The target is a BMC domain protein from Veillonella.

Target sequence: MASNTAICLWETNRIASGFALLDQLLKDYPISFVKHYRICPGKAFFILIADTDVVQQIEQILRDTKQIQYKTITGVHPDVLSVFQQKQKIPTVSHLGIYECSTTVAVFHLANHLAWHHQVHLLSLQIGIGLCGKSILTIAGSYSDLKTIEMELSERYPKDIVSFANISEPSTELLTLL

Starting minibinder sequence: SREEEDEAVRRLYIAIRDTLADIMDTLIALKGAAERKGEEGSAPKAFYRNLRFAVKRYIVANGRLYVAYVDARAQ

Co-folded model of the target and the binder:
């Protein structure tokens, strides 16, 4: 099913004003999911999920608000929403890919690209609050599919990927720690 | 030469990969736009799904073929 869902990520160094704006957005718009974080340096960071047209209206408000930085992701794959909203136990898999992204926006773009364009299972998506926005995407697939992904992502997202690993027959202990 | 052949195969793989990715992105955008406008199912959901699946199969096949080539040349 093609997604009519978008993700809006925004941050502000005016934390109290940020919560007031969040409250107004929640009252005025049908937002299906909200998550908030504190990030370095001393900012409030918010992730909103809503229909694309709702996010586009919110964008206009954020654009007109001082001291707000924002990004939006449209056409979000349902698997990205699922892995972000609900943590699940990682099953036994034959091949594991781990990607460390420099930003939260990058990890969502990566996950969305892989979900739409490749044959992979999104296993976990971790927002790195204590890592100043670094985020980790964990995937499973065949050897060939993971190797194809590695080669493509090195070309497509060279500045967004800090490190990566492809692991064959990952240990049970490793899977419980991810 | 072998290096020239390998580079030609690599360029072909990238060209096909990027073209298919652009087609997929376009299909995602067209379906989303139709849904936002509330257009009735003149192109029903199964039609868009089948097109995306076909494009994805080509993306996957192109990648797997190139991996097989790279692995064979490394031996």
């Amino acid at each position: 099913m093609a997604s009519n869902t978008a993700i809006c990520l925004w941050e502000t160094n005016r934390i109290a004003s940020g919560f007031a704006l969040l409250d107004q957005l929640l009252k005025d718009y049908p937002i299906s999911f909200v998550k908030h974080y504190r990030i370095c340096p001393g900012k409030a960071f918010f992730i909103l999920i809503a229909d694309t047209d709702v996010v586009q209206q919110i964008e206009q408000i954020l654009r007109d608000t001082k001291q707000i930085q924002y990004k939006t992701i449209t056409g979000v794959h349902p698997d990205v929403l699922s892995v972000f909203q609900q943590k699940q136990k990682i099953p036994t898999v034959s091949h594991l890919g781990i990607y460390e992204c420099s930003t939260t926006v990058a990890v969502f773009h990566l996950a969305n690209h892989l979900a739409w364009h490749h044959q992979v299972h999104l296993l976990s998506l971790q927002i790195g609050i204590g890592l100043c926005g670094k985020s980790i995407l964990t995937i499973a697939g065949s050897y060939s599919d993971l190797k194809t992904i590695e080669m493509e992502l090195s070309e497509r997202y060279p500045k967004d990927i800090v490190s990566f690993a492809n692991i064959s027959e990952p240990s049970t202990e490793l899977l419980t720690l991810l | 030469s072998r290096e020239e052949e390998d580079e030609a195969v690599r360029r072909l793989y990238i060209a096909i990969r990027d073209t298919l990715a652009d087609i997929m992105d376009t299909l995602i955008a067209l379906k989303g736009a139709a849904e936002r406008k509330g257009e009735e199912g003149s192109a029903p959901k199964a039609f868009y799904r089948n097109l995306r699946f076909a494009v994805k199969r080509y993306i996957v096949a192109n990648g797997r073929l190139y991996v097989a080539y790279v692995d064979a040349r490394a031996q």

All structures and binding effects described here are computed predictions, not laboratory measurements.

## Variant 1: positions 24 and 35

The starting binder, our first reference, receives two mutations: methionine 24 to phenylalanine and glutamate 35 to phenylalanine. Met24 rests against target His117, and Glu35 against target Asn4. The modelled interaction gets much weaker, and the binder can no longer be placed reliably. One or both rings may be too bulky, but their effects cannot be separated.

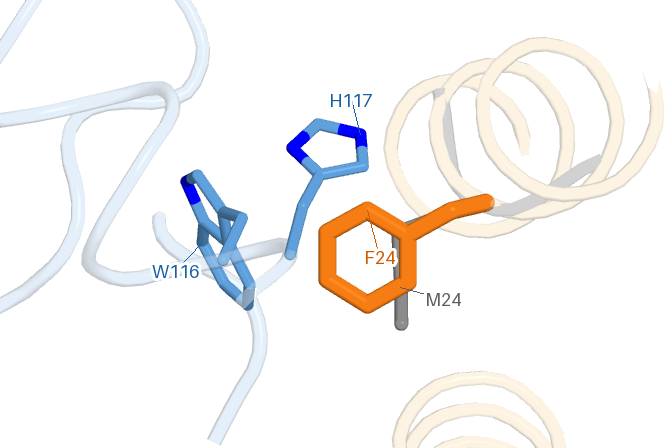
Methionine 24 to phenylalanine, overlaid on the reference pose near target Trp116 and His117, with the old side chain gray, the new one orange and target residues blue. The close-ups each come from a single predicted structure, whose polar contacts are dashed; the description keeps to bonds found in a majority of the models.

## Variant 2: position 52

Binder arginine 52, which lies against target Trp116, is mutated to histidine. The modelled interaction hardly changes, so the reference stays. His52 keeps the tryptophan contact, and binder Glu35 gains a hydrogen bond to the backbone of target Asn4. A small ring seems able to stand in for arginine here.

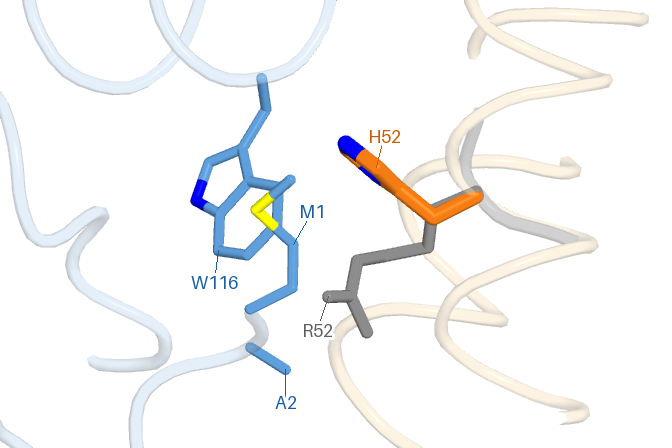
Arginine 52 to histidine, with target Met1, Ala2 and Trp116.

## Variant 3: position 28

Mutating isoleucine 28 to tryptophan alters another binder contact with target Trp116. The result is a far weaker modelled interaction, with no dependable binding geometry. The large indole probably does not fit the space that isoleucine occupies.

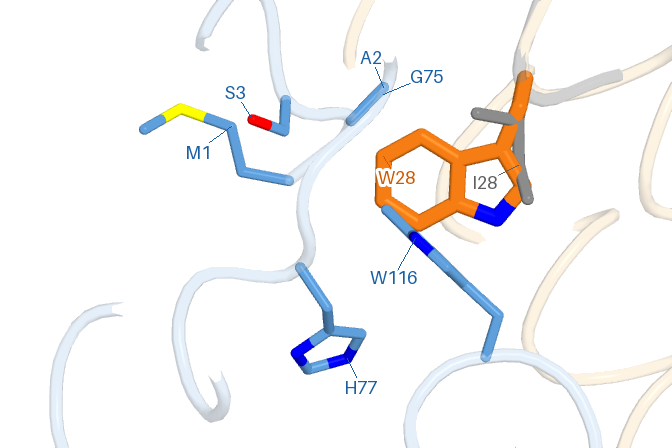
Isoleucine 28 to tryptophan, overlaid on the reference pose near target Met1, His77 and Trp116.

## Variant 4: position 52

Binder arginine 52 to lysine keeps a positive charge beside target Trp116. The modelled interaction weakens, and the pose is too uncertain to assign contacts. Since histidine is tolerated, a flat group facing the tryptophan may matter more than charge: arginine and histidine have one, while lysine does not.

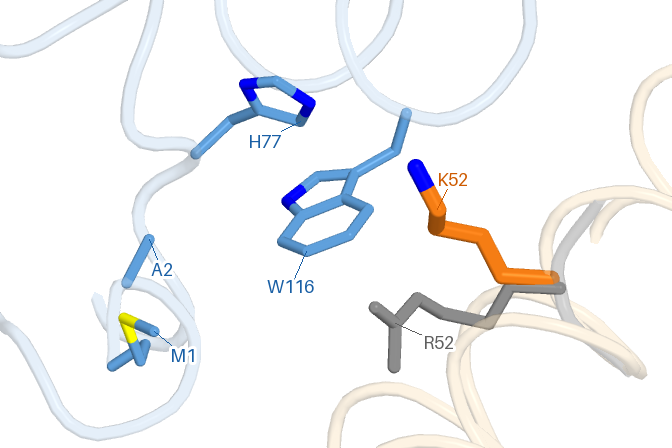
Arginine 52 to lysine, with target Met1, Ala2, His77 and Trp116.

## Variant 5: position 14

The binder's isoleucine 14, in contact with target Glu155, is mutated to asparagine. This greatly weakens the modelled interaction and leaves the binder's placement unresolved. Asparagine is polar and a poorer helix former, so it may give up both packing against the glutamate's carbon chain and some helix stability.

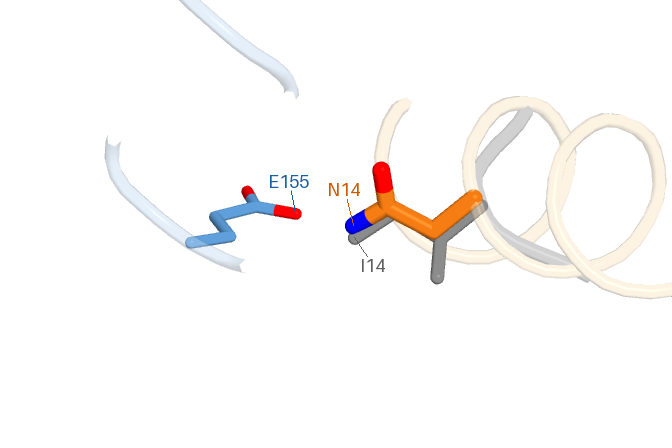
Isoleucine 14 to asparagine, overlaid on the reference pose beside target Glu155.

## Variant 6: positions 14 and 56

This variant pairs isoleucine 14 to arginine with lysine 56 to serine. Binder Ile14 touches target Glu155, while Lys56 lies along target His117 and His118 and hydrogen-bonds to the backbone of Ala115 and His118. The modelled interaction becomes much weaker, and no trustworthy pose emerges. Serine is probably too short to keep lysine's bonds, though either mutation could be responsible.

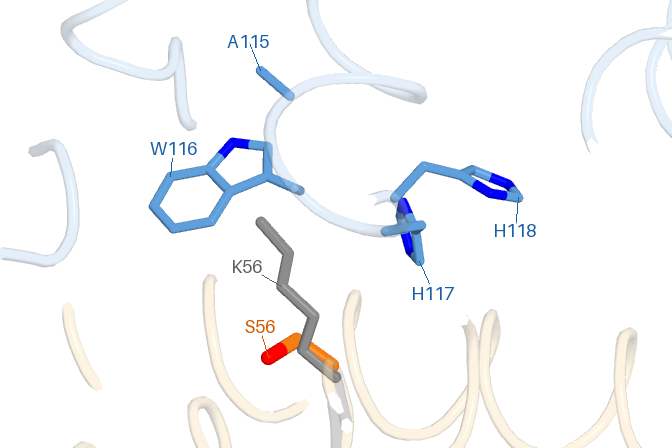
Lysine 56 to serine, overlaid on the reference pose near target Ala115, Trp116, His117 and His118.

## Variant 7: position 52

Binder arginine 52, next to target Trp116, is now mutated to tryptophan. The modelled interaction is about as strong as before, and arginine is retained. Trp52 preserves the packing and adds a hydrogen bond to the Trp116 backbone. Binder Glu35 also bonds to the backbone of target Asn4, and binder Val60 meets target Gln119. Extra contacts do not necessarily raise predicted affinity.

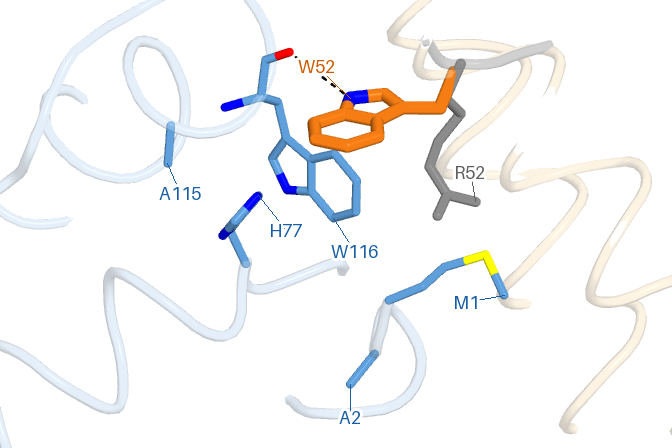
Arginine 52 to tryptophan, with target Met1, His77, Ala115 and Trp116.

## Variant 8: position 14

Isoleucine 14 to tyrosine puts an aromatic ring where the binder meets target Glu155. The modelled interaction weakens sharply, without a credible pose to inspect. Taken with the asparagine variant, this suggests that the site prefers a compact, nonpolar side chain.

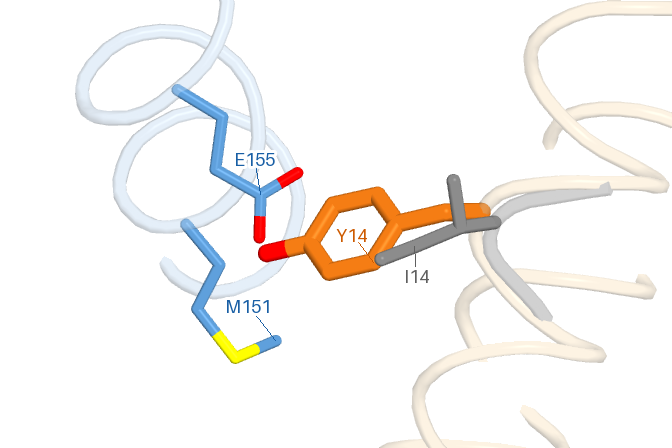
Isoleucine 14 to tyrosine, overlaid on the reference pose near target Met151 and Glu155.

## Variant 9: position 17

Binder arginine 17 is mutated to phenylalanine. The arginine touches target Glu152 and forms a salt bridge with Glu155, but also sits near the like charge of Arg156. A much weaker modelled interaction follows, with the binding geometry in doubt. The salt bridge is probably worth more than any relief from repulsion.

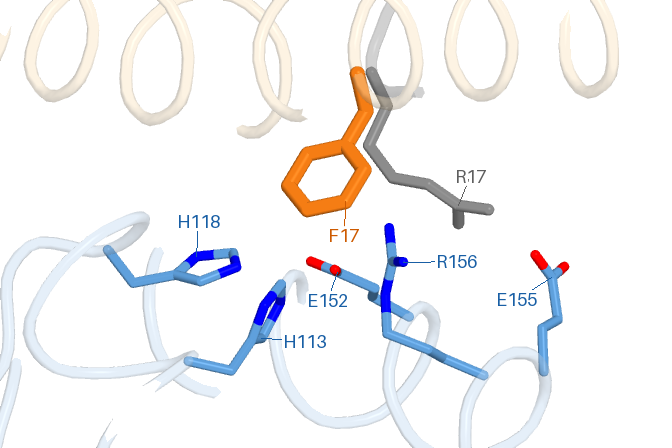
Arginine 17 to phenylalanine, overlaid on the reference pose near target Glu152, Glu155 and Arg156.

## Variant 10: position 21

Alanine 21 to tyrosine enlarges a binder residue that only grazes target His117 and Arg156. The modelled interaction gets much stronger, and this variant becomes the reference.

Tyr21 nestles against target His113, His117, Glu152 and Arg156, and hydrogen-bonds to His118 and Glu152. Its ring appears to fill a gap between two target helices, while its hydroxyl suits the polar lining. Elsewhere, binder Lys31, Val60 and Asp71 gain packing against target Ser3, His118 and Tyr143, respectively. The gains seem to outweigh two losses: binder Arg17's contact with target Glu152, and binder Asp18's salt bridge with target Arg156.

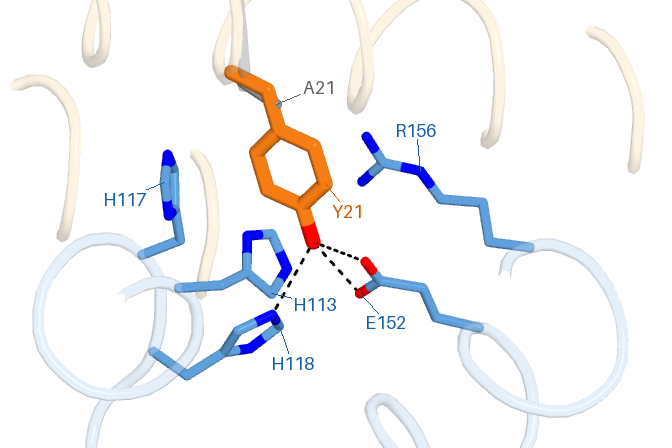
Alanine 21 to tyrosine, with target His113, His117, His118, Glu152 and Arg156.

## Variant 11: position 45

Binder lysine 45, which has no consistent contact with the target, is mutated to tyrosine. The modelled interaction holds steady, and the mutation is not kept. Binder Arg36 picks up target Asn4 and binder Lys31 loses its packing against target Ser3, but Tyr45 itself seems too distant to contribute.

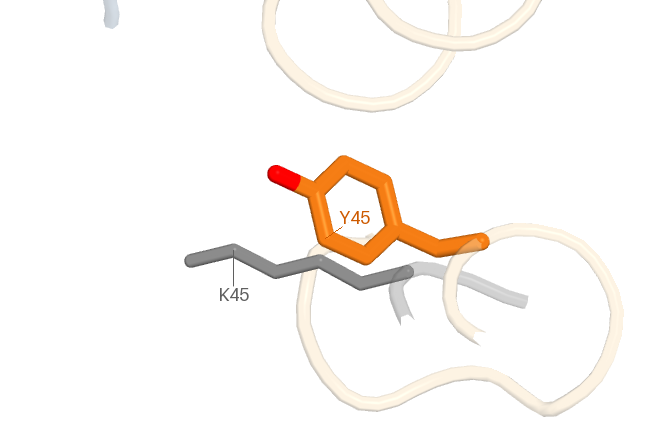
Lysine 45 to tyrosine, with no target residue near enough to draw.

## Variant 12: positions 31 and 52

Lysine 31 to methionine is combined with arginine 52 to tyrosine. In the reference, binder Lys31 touches and hydrogen-bonds to target Ser3, while Arg52 now only brushes target Trp116. Together the mutations strengthen the modelled interaction, and both join Tyr21 in the reference.

Met31 makes only glancing contact with target Met1 and Trp116, whereas Tyr52 packs against both and bonds to the Trp116 backbone. Binder Arg17, Arg36 and Phe53 gain contacts with target Glu152, Asn4 and Met1, respectively, while binder Val60 leaves target His118. Tyrosine's flat ring plausibly suits this site, but tryptophan makes similar contacts in variant 7 without benefit, and neither mutation can be credited alone.

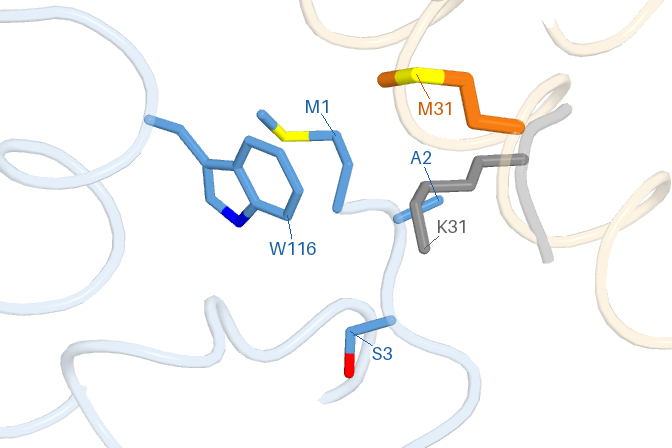
Lysine 31 to methionine, with target Met1, Ala2, Ser3 and Trp116.

## Variant 13: position 36

Arginine 36 to alanine trims a binder side chain that leans on target Asn4. There is little change in the modelled interaction, so the reference stands. Ala36 scarcely reaches Asn4, while binder Glu35 gains hydrogen bonds to the backbone of target Ser3 and Asn4. These may compensate, or the arginine contact may simply matter little.

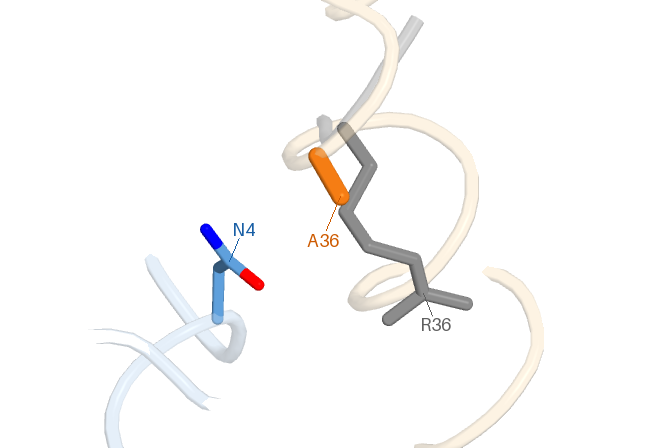
Arginine 36 to alanine, with target Asn4.

## Variant 14: position 59

Binder isoleucine 59, which sits against target His117, is mutated to serine. The modelled interaction grows stronger, and Ser59 is carried into the reference. Serine hardly contacts His117, while binder Asp18 regains its salt bridge with target Arg156. A smaller residue may let the binder settle differently, but the local contacts do not explain the gain.

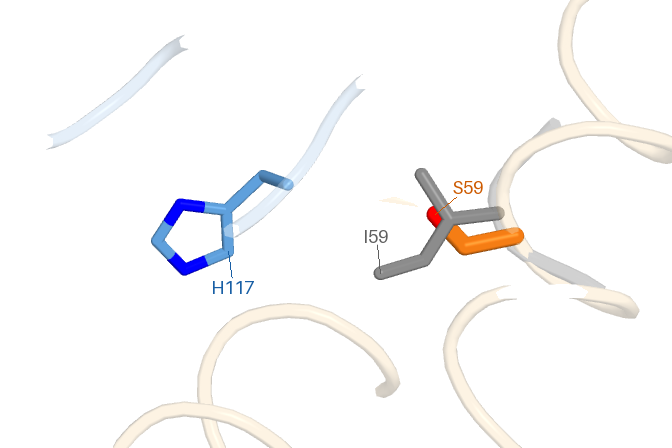
Isoleucine 59 to serine, with target His117.

## Variant 15: positions 64 and 67

The mutations here are arginine 64 to leucine and valine 67 to glutamine. Binder Arg64 forms a salt bridge with target Asp145, and Val67 fits against target Ser144, Lys147 and Thr148. The modelled interaction ends up far weaker, so neither is kept.

Leu64 touches Ser144 but cannot replace the salt bridge, and Gln67 only skims target Lys147, Thr148 and Met151. Binder Gly63 loses its backbone hydrogen bond to Thr148, and binder Asp71 parts from target Tyr143. This end of the interface seems to loosen, despite new contacts from binder Gly32 and Glu35 to the target's N-terminus. Either mutation, or both, could be the cause.

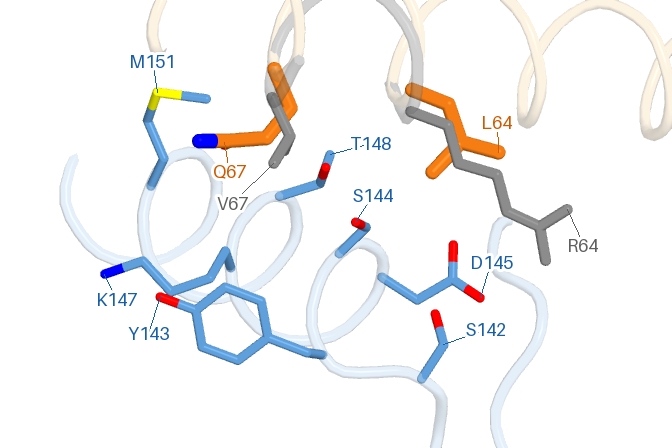
Arginine 64 to leucine and valine 67 to glutamine, with target Tyr143, Ser144, Asp145, Lys147, Thr148 and Met151.

## What the predictions favor

The best design overall is variant 14, whose modelled interaction is much stronger than that of the starting binder. It carries alanine 21 to tyrosine, lysine 31 to methionine, arginine 52 to tyrosine and isoleucine 59 to serine.

Final sequence: SREEEDEAVRRLYIAIRDTLYDIMDTLIALMGAAERKGEEGSAPKAFYRNLYFAVKRYSVANGRLYVAYVDARAQ

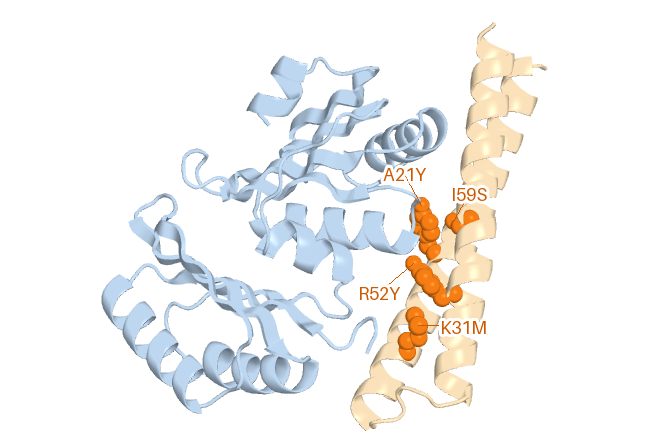
The final complex, with the target pale blue, the binder pale orange and side chains that differ from the start as orange spheres.

The predictions most clearly favor tyrosine at binder position 21, where it combines ring packing with hydrogen bonds among the target's histidines and Glu152. Around target Trp116 and His117, they favor a flat side chain at binder position 52, best seen as tyrosine alongside Met31, and a small serine at 59. Binder Met24 and Ile28 supply aliphatic packing here, Asp25 bonds to His117, and the long Lys56 reaches the target backbone.

Along the target helix from Tyr143 to Arg156, the favored binder offers complementary charges: Arg17 for target Glu155, Asp18 for Arg156 and Arg64 for Asp145. Binder Tyr66 and Val67 add packing, and Gly63 and Asp71 add hydrogen bonds. Isoleucine remains the preferred residue at binder position 14, although it is not among the final design's steady contacts.

The predictions argue against asparagine or tyrosine at binder position 14, phenylalanine at 17, tryptophan at 28 and lysine at 52. With less certainty, because these mutations come in pairs, they also discourage adding rings at 24 and 35, shortening Lys56, removing the charge at 64 and making position 67 polar.